User: The target is a 2'-5' RNA ligase family protein from Nesterenkonia, possibly just one domain of it. How does the starting minibinder sit on it?

Target: MRMFASLVPPRPALDDLETALAELPSAEEEVPALRWVPAHQRHITLAFHGEVPDQEAERIRAELAALAAATPSPILRLAGAGVFSDRVLWAGVQTRGPWCASSPGPAGTTLDPLVELMIACRDVVSEDRLRSRPGAEVPGPDDSAASAAPAAPVPAEGSSGSDSPAEDPVPHLTLARSPRRGVGIEQIRRRAEELADYAGPEWRAGELLLMRSQLGAGPRGTAHHTVVAELPLAG

Starting design: DIEREYDLELPGEGNYEISITIVEYSDGSIEVEADIFSLSGGHIQIKYNDAEEWEDNPDVRAAVARFRAFLAAQ

The two are predicted to dock like this:
Amino acid sequence: MRMFASLVPPRPALDDLETALAELPSAEEEVPALRWVPAHQRHITLAFHGEVPDQEAERIRAELAALAAATPSPILRLAGAGVFSDRVLWAGVQTRGPWCASSPGPAGTTLDPLVELMIACRDVVSEDRLRSRPGAEVPGPDDSAASAAPAAPVPAEGSSGSDSPAEDPVPHLTLARSPRRGVGIEQIRRRAEELADYAGPEWRAGELLLMRSQLGAGPRGTAHHTVVAELPLAG
Amino acid sequence: DIEREYDLELPGEGNYEISITIVEYSDGSIEVEADIFSLSGGHIQIKYNDAEEWEDNPDVRAAVARFRAFLAAQ
């Protein structure tokens, strides 16, 4: 089954955001239309776990449960907005508390607890991926891989380049997507600018959700998400 | 001429999200575009112009199979 870990804002936070979206100066623009995520599907993705064999699903759940139980519940709010690659409009997520995340000072700086949680969730992997790690059994010779064109590339966290600041995940809640490349660029940027000063109510994230994703049937092919497990954070 | 356009979004096989657009032209040819996003905002865009190119990626292969199933149900 295809799985990911998430946080879901409570109803009051989602309702506040929905009111703000409905009040945007450009809310009634028709063309080009963005594809809005329905309010009941809005979430903060912590990590994508990919295709997890059914026999591994319980181990993944148990590892995430242990991680969650060791993680203090953060206080969050939705605030501001951004755009990935002129394709994905998102609301920002701010973590309350004493941390100095903006400074890249590696020594002695406290990383944003939500970013730390996202990184920790990313490290929970399936058995197949464990067997593929360099410390496991020898995978097929890597020199043979050097002789073939690579499989379709996937972005690394933070892409290539060791200097990239994009290595840390960006906490966000996806609001909308453009329908395809090159469409709606000005509209998506304008929506992000209109949301720049948005600040929603605070909430305590008391649990993370382990989700199953199923590709929907239909013209748009949207994924359908269901909750597999509710994993309490520490109090 | 574009005859049909089909979009889908799914969590990838790894720590990424993939968005796939499939365009069928009136001559029956198919163009597949994949946009791959990491949680850090990293983005890769790939165009696939023939079956050998997209069949190397399991997420793209699944998307094309979904699209063909959708067409057959019409």

Model: The binder presents its strands and a neighboring helix to an arginine-rich surface. Its Glu5, Asp7, Asp35 and Asp59 form salt bridges with target Arg180, Arg35, Arg87 and Arg2, respectively, while Glu9 and Glu17 share Arg177. Binder Pro11, Leu39 and Phe37 supply nonpolar contacts around target Phe48, Met118 and Val88. All structures and binding effects here come from computation, not measurement.

User: What does Gly12Ala do in the binder's first strand?

Model: This candidate ranks lower than the start. Gly12 only grazes target Arg2 and Gly50, and with alanine the binder cannot be placed reliably. Those faint contacts don't explain the decline, and the baseline stays.

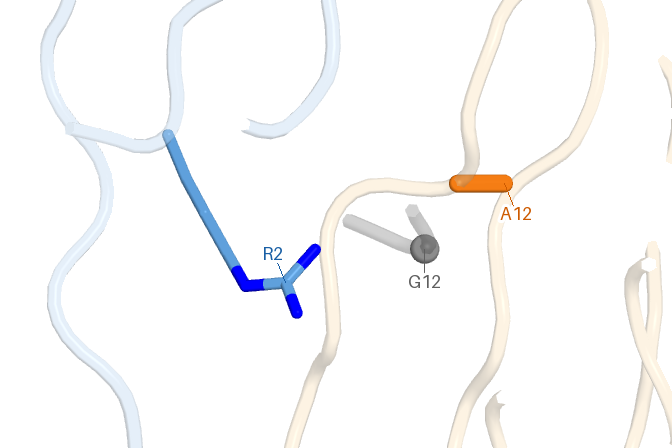
Gly12Ala near target Arg2, with the old side chain gray, the new one orange and target residues blue. Dashes in these pictures mark polar contacts in a single prediction; only those that persist from model to model count as bonds in the text.

User: What about Gly12Ala together with Tyr16Lys, Ser40Ala and Gln45Glu?

Model: The modelled interface improves, and all four mutations enter the baseline. On the fourth strand, Glu45 replaces glutamine's hydrogen bond to target Arg181 with a salt bridge, a natural match of charges. Ala12 brushes the target's Phe48 to Gly50 stretch and Arg129, while Lys16 and Ala40 make only light contacts, like their predecessors. The pose shifts, bringing binder Pro11 against target Met3 and Phe4. No single mutation can take the credit, though Ala12 is evidently acceptable in this company.

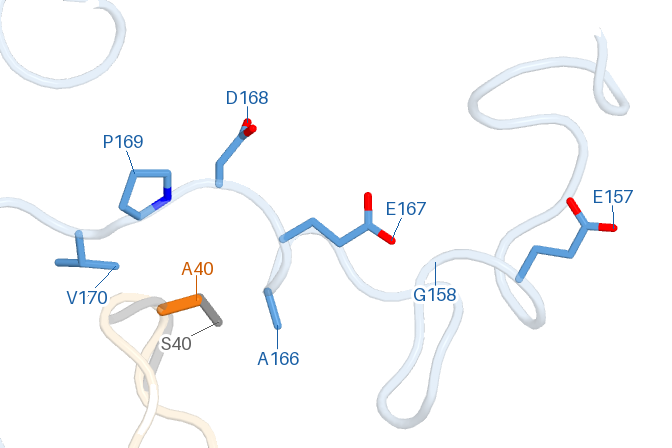
Ser40Ala beside target Glu167, Asp168, Pro169 and Val170.

User: How does the loop mutation Leu39Glu fare?

Model: It is predicted to destabilize the complex severely. Leu39 nestles against target Thr45, Phe48 and Met118, and its backbone hydrogen-bonds with that of Val170. The glutamate candidate has no dependable placement. A charge probably suits this largely nonpolar patch poorly.

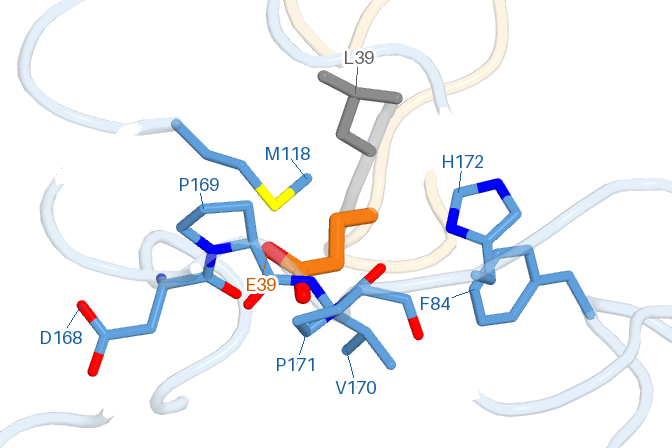
Leu39Glu overlaid on the baseline pose, near target Phe84, Met118 and Val170.

User: And Glu17Ile, in the second strand?

Model: The modelled interaction gets much weaker. Glu17 lies against target Phe48 and pairs with Arg177. Isoleucine cannot make that salt bridge, which may be why its binding position is left uncertain.

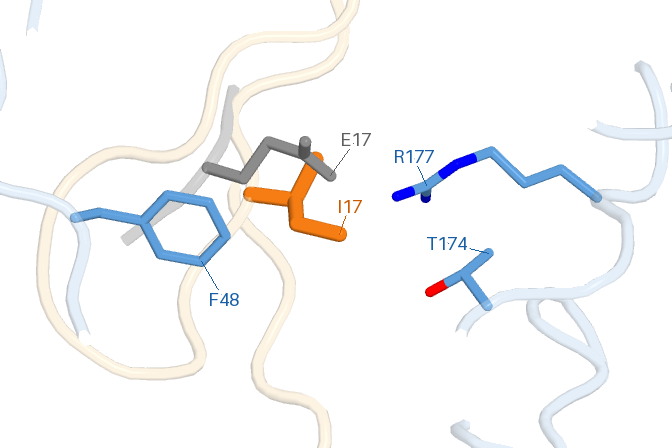
Glu17Ile overlaid on the baseline pose, with target Phe48, Thr174 and Arg177.

User: Suppose Lys16Glu, Ala40Ser, Glu45Gln and Phe70Tyr come together?

Model: That combination ranks lower. Gln45 returns to a hydrogen bond with target Arg181, giving up the salt bridge. Ser40 settles against target Glu167, Tyr70 adds Gly218 to the helix's Pro219 contact, and Glu16 still just brushes Phe48. As the pose moves, binder Pro11 loses target Met3 and Phe4, and binder Asn15 loses its hydrogen bond to the Phe48 backbone. The blame can't be assigned to one mutation, and none is kept.

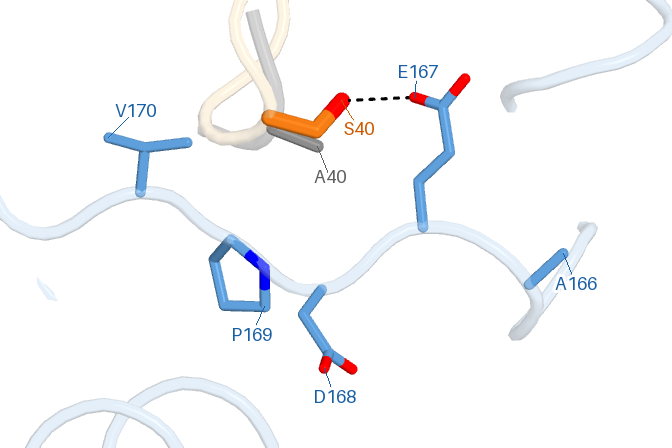
Ala40Ser beside the target loop from Ala166 to Val170.

User: What happens with Ala40His?

Model: It is predicted to be highly damaging. Ala40 skims the target loop from Glu167 to Val170, right beside the backbone bond made by binder Leu39. No trustworthy pose emerges with histidine, whose ring may be too bulky there.

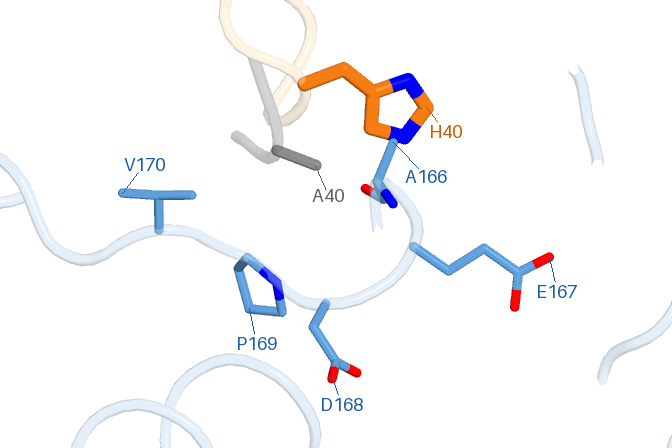
Ala40His overlaid on the baseline pose, beside target Ala166 to Val170.

User: How about Lys16Val, Glu45Ile, Asp59Phe and Ala63Leu?

Model: The modelled interface deteriorates sharply. These nonpolar replacements remove the charges that pair Glu45 with target Arg181 and Asp59 with target Arg2. They also alter Lys16 and Ala63, which lightly touch target Phe48 and Leu215, respectively. Losing the salt bridges is a plausible cause, but the pose is unresolved and the mutations can't be judged separately.

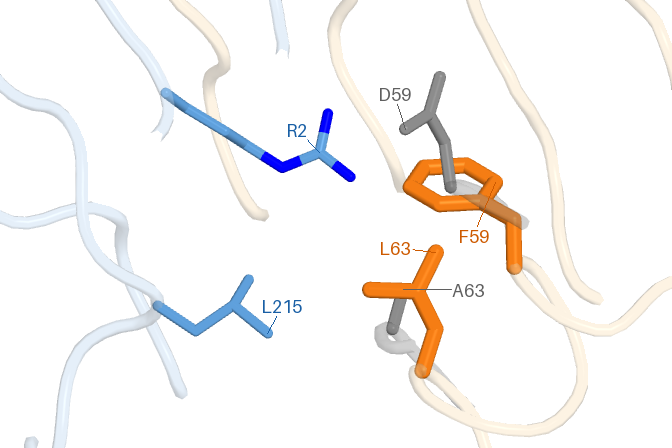
Asp59Phe and Ala63Leu overlaid on the baseline pose, with target Arg2 and Leu215.

User: What does Leu10Val do in the first strand?

Model: It is predicted to stabilize the complex, and Val10 joins the baseline. Valine keeps leucine's contact with target Arg2 and adds Leu215. Binder Glu9 gains a salt bridge to target Arg35, while binder Asp35 and the Ala34 backbone engage target Arg181. In exchange, binder Glu5 loses its bridge to Arg35, Tyr6 leaves Arg220, and Pro11 stops resting on Arg2. The shorter, strand-favoring side chain may let the sheet seat better.

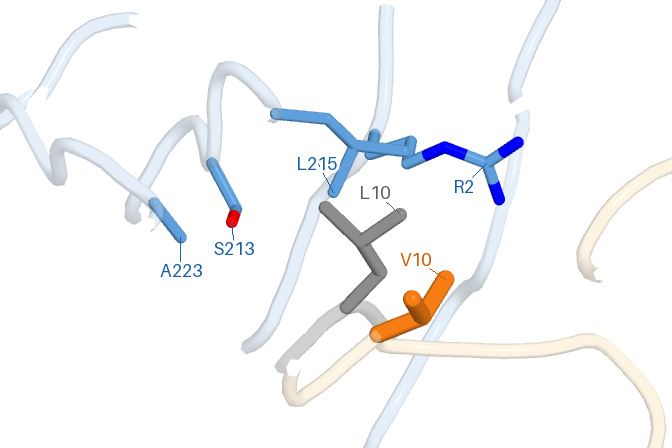
Leu10Val among target Arg2, Ser213, Leu215 and Ala223.

User: And Ala34Ser, in the third strand?

Model: This candidate ranks far lower, with no reliable pose. Ala34 bonds to target Arg181 through its backbone, which serine could also do, so the contacts offer no explanation. The hydroxyl might disturb the binder's own packing.

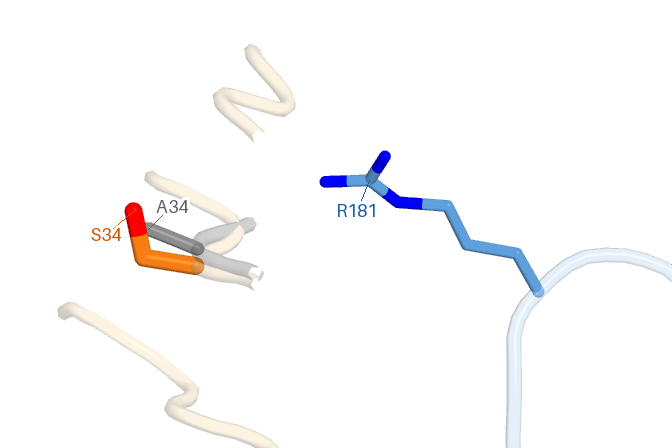
Ala34Ser overlaid on the baseline pose, near target Arg181.

User: What comes of Lys16His?

Model: The modelled interaction weakens greatly. Both residues merely graze target Phe48, but the pose shifts. Binder Glu9 loses its bridge to target Arg35, Pro11 leaves Phe4 while regaining Arg2, and Phe37 leaves Phe84. The cost seems to lie in these distant changes, though why histidine causes them is unclear.

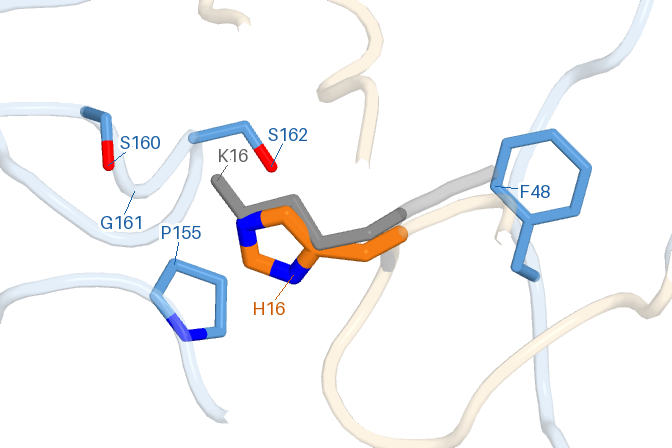
Lys16His with target Phe48, Pro155 and Ser160 to Ser162.

User: What about Tyr6Gln, in the first strand?

Model: It is predicted to be tolerated, with essentially no change. Glutamine preserves tyrosine's contact with target Gly221 and hydrogen-bonds to the Arg220 backbone, while binder Pro11 regains Arg2. The extra contacts bring no clear advantage, so Tyr6 stays.

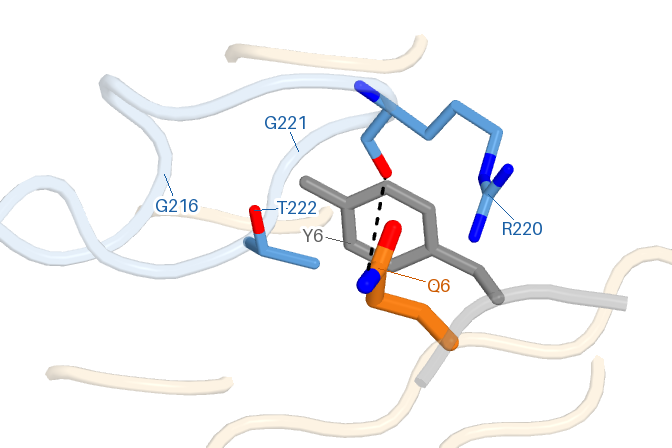
Tyr6Gln near target Gly216, Arg220, Gly221 and Thr222.

User: How does Phe37Ile do, in the third strand?

Model: The modelled interface deteriorates. Phe37 rests against target Phe84, Arg87 and Val88, whereas isoleucine hardly reaches Phe84 and Val88 and loses Arg87. Being nonpolar seems insufficient here, and the ring's reach and flat face probably matter.

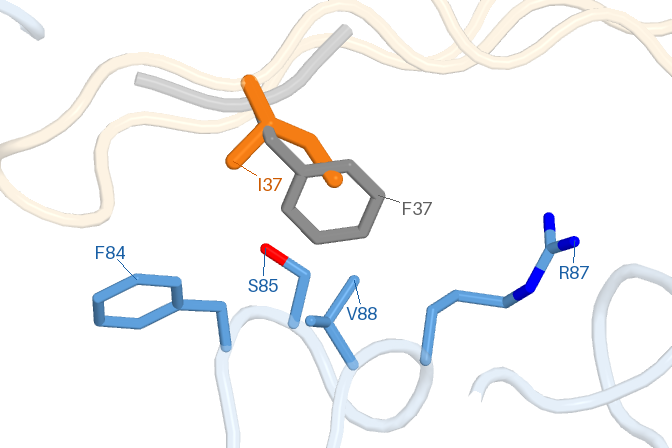
Phe37Ile beside target Phe84, Ser85, Arg87 and Val88.

User: And Leu39Ile?

Model: It is predicted to be very damaging, leaving the binder's placement in doubt. Isoleucine is as large and nonpolar as leucine but branches closer to the backbone. That may spoil the fit against target Thr45, Phe48 and Met118, or the backbone bond to Val170. Together with the glutamate result, this suggests that the site cares about shape as well as polarity.

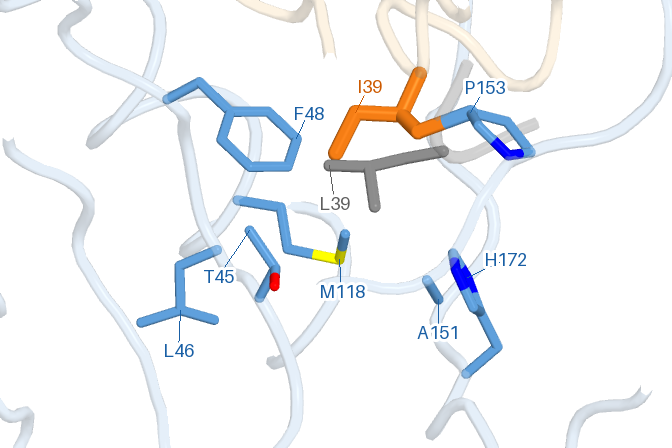
Leu39Ile among target Thr45, Phe48, Met118 and His172.

User: What does Arg66Tyr do in the second helix?

Model: It ranks about level with the baseline and is not kept. Tyrosine gives up arginine's hydrogen bond to the target Leu215 backbone, but still lies against Leu215 and adds Gly216. That hydrogen bond appears dispensable.

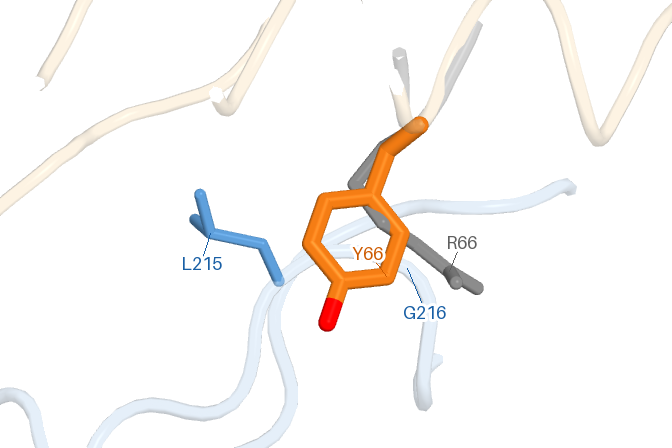
Arg66Tyr beside target Leu215 and Gly216.

User: What about Ala40Pro?

Model: The modelled interaction becomes far weaker, and no pose can be trusted. Alanine's contact with target Glu167 to Val170 is light, but proline restricts the backbone and removes its amide hydrogen. That could distort the loop carrying binder Leu39.

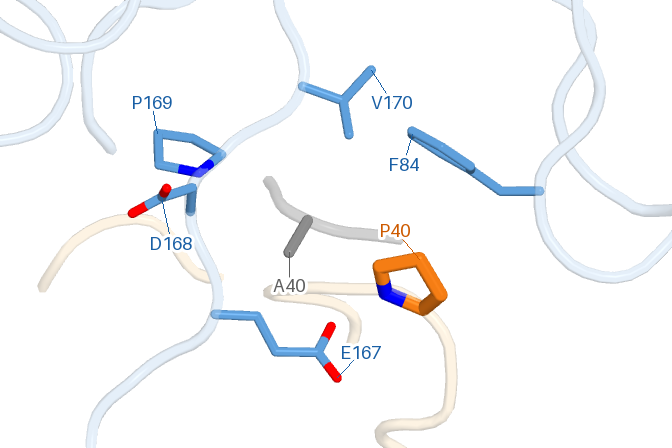
Ala40Pro overlaid on the baseline pose, near target Phe84 and Glu167 to Val170.

User: And Arg66Ala?

Model: It is predicted to be advantageous and becomes the baseline. Alanine loses the hydrogen bond but keeps the contact with target Leu215. The pose shifts, with binder Leu8 reaching target Ala223 and Pro11 returning to Arg2. Since the large, neutral tyrosine makes no difference, reduced bulk is a likelier explanation than removal of the charge alone.

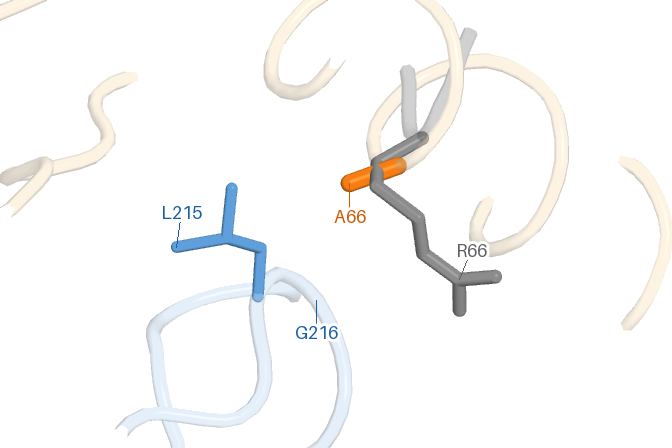
Arg66Ala beside target Leu215 and Gly216.

User: Which design comes out best overall?

Model: The one carrying Leu10Val, Gly12Ala, Tyr16Lys, Ser40Ala, Gln45Glu and Arg66Ala. It ranks far higher than the start, and its interface is predicted with confidence.

Final design: DIEREYDLEVPAEGNKEISITIVEYSDGSIEVEADIFSLAGGHIEIKYNDAEEWEDNPDVRAAVAAFRAFLAAQ

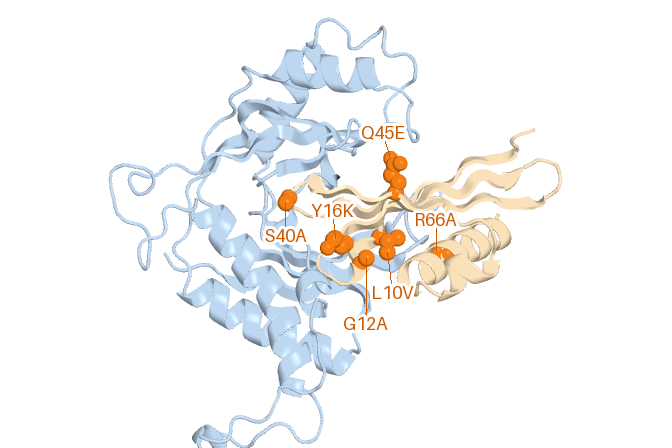
The final complex, with the target pale blue, the binder pale orange and side chains that differ from the start as orange spheres.

User: So what does this target want from a binder?

Model: The predictions favor well-fitted nonpolar contacts surrounded by acidic side chains. On the binder, that means leucine at 39 against target Thr45, Phe48 and Met118, and an aromatic ring at 37 against Phe84, Arg87 and Val88. Pro11 also rests on target Phe4 and Phe48, though no candidate varies it.

Among the acids, binder Glu17, paired with target Arg177, has the most direct support. Glu5, Asp7, Glu9, Glu33, Asp35 and Asp59 also form salt bridges with target arginines, but their individual worth is unknown. The same uncertainty applies to Glu45, which ends up touching Arg181 without a salt bridge.

Compact side chains are favored near target Leu215, with valine at binder position 10 and alanine at 66, and alanine also suits 34 and 40. Position 6 accepts tyrosine or glutamine. The predictions argue against charge or early branching at 39, isoleucine at 17 or 37, histidine or proline at 40, serine at 34 and histidine at 16.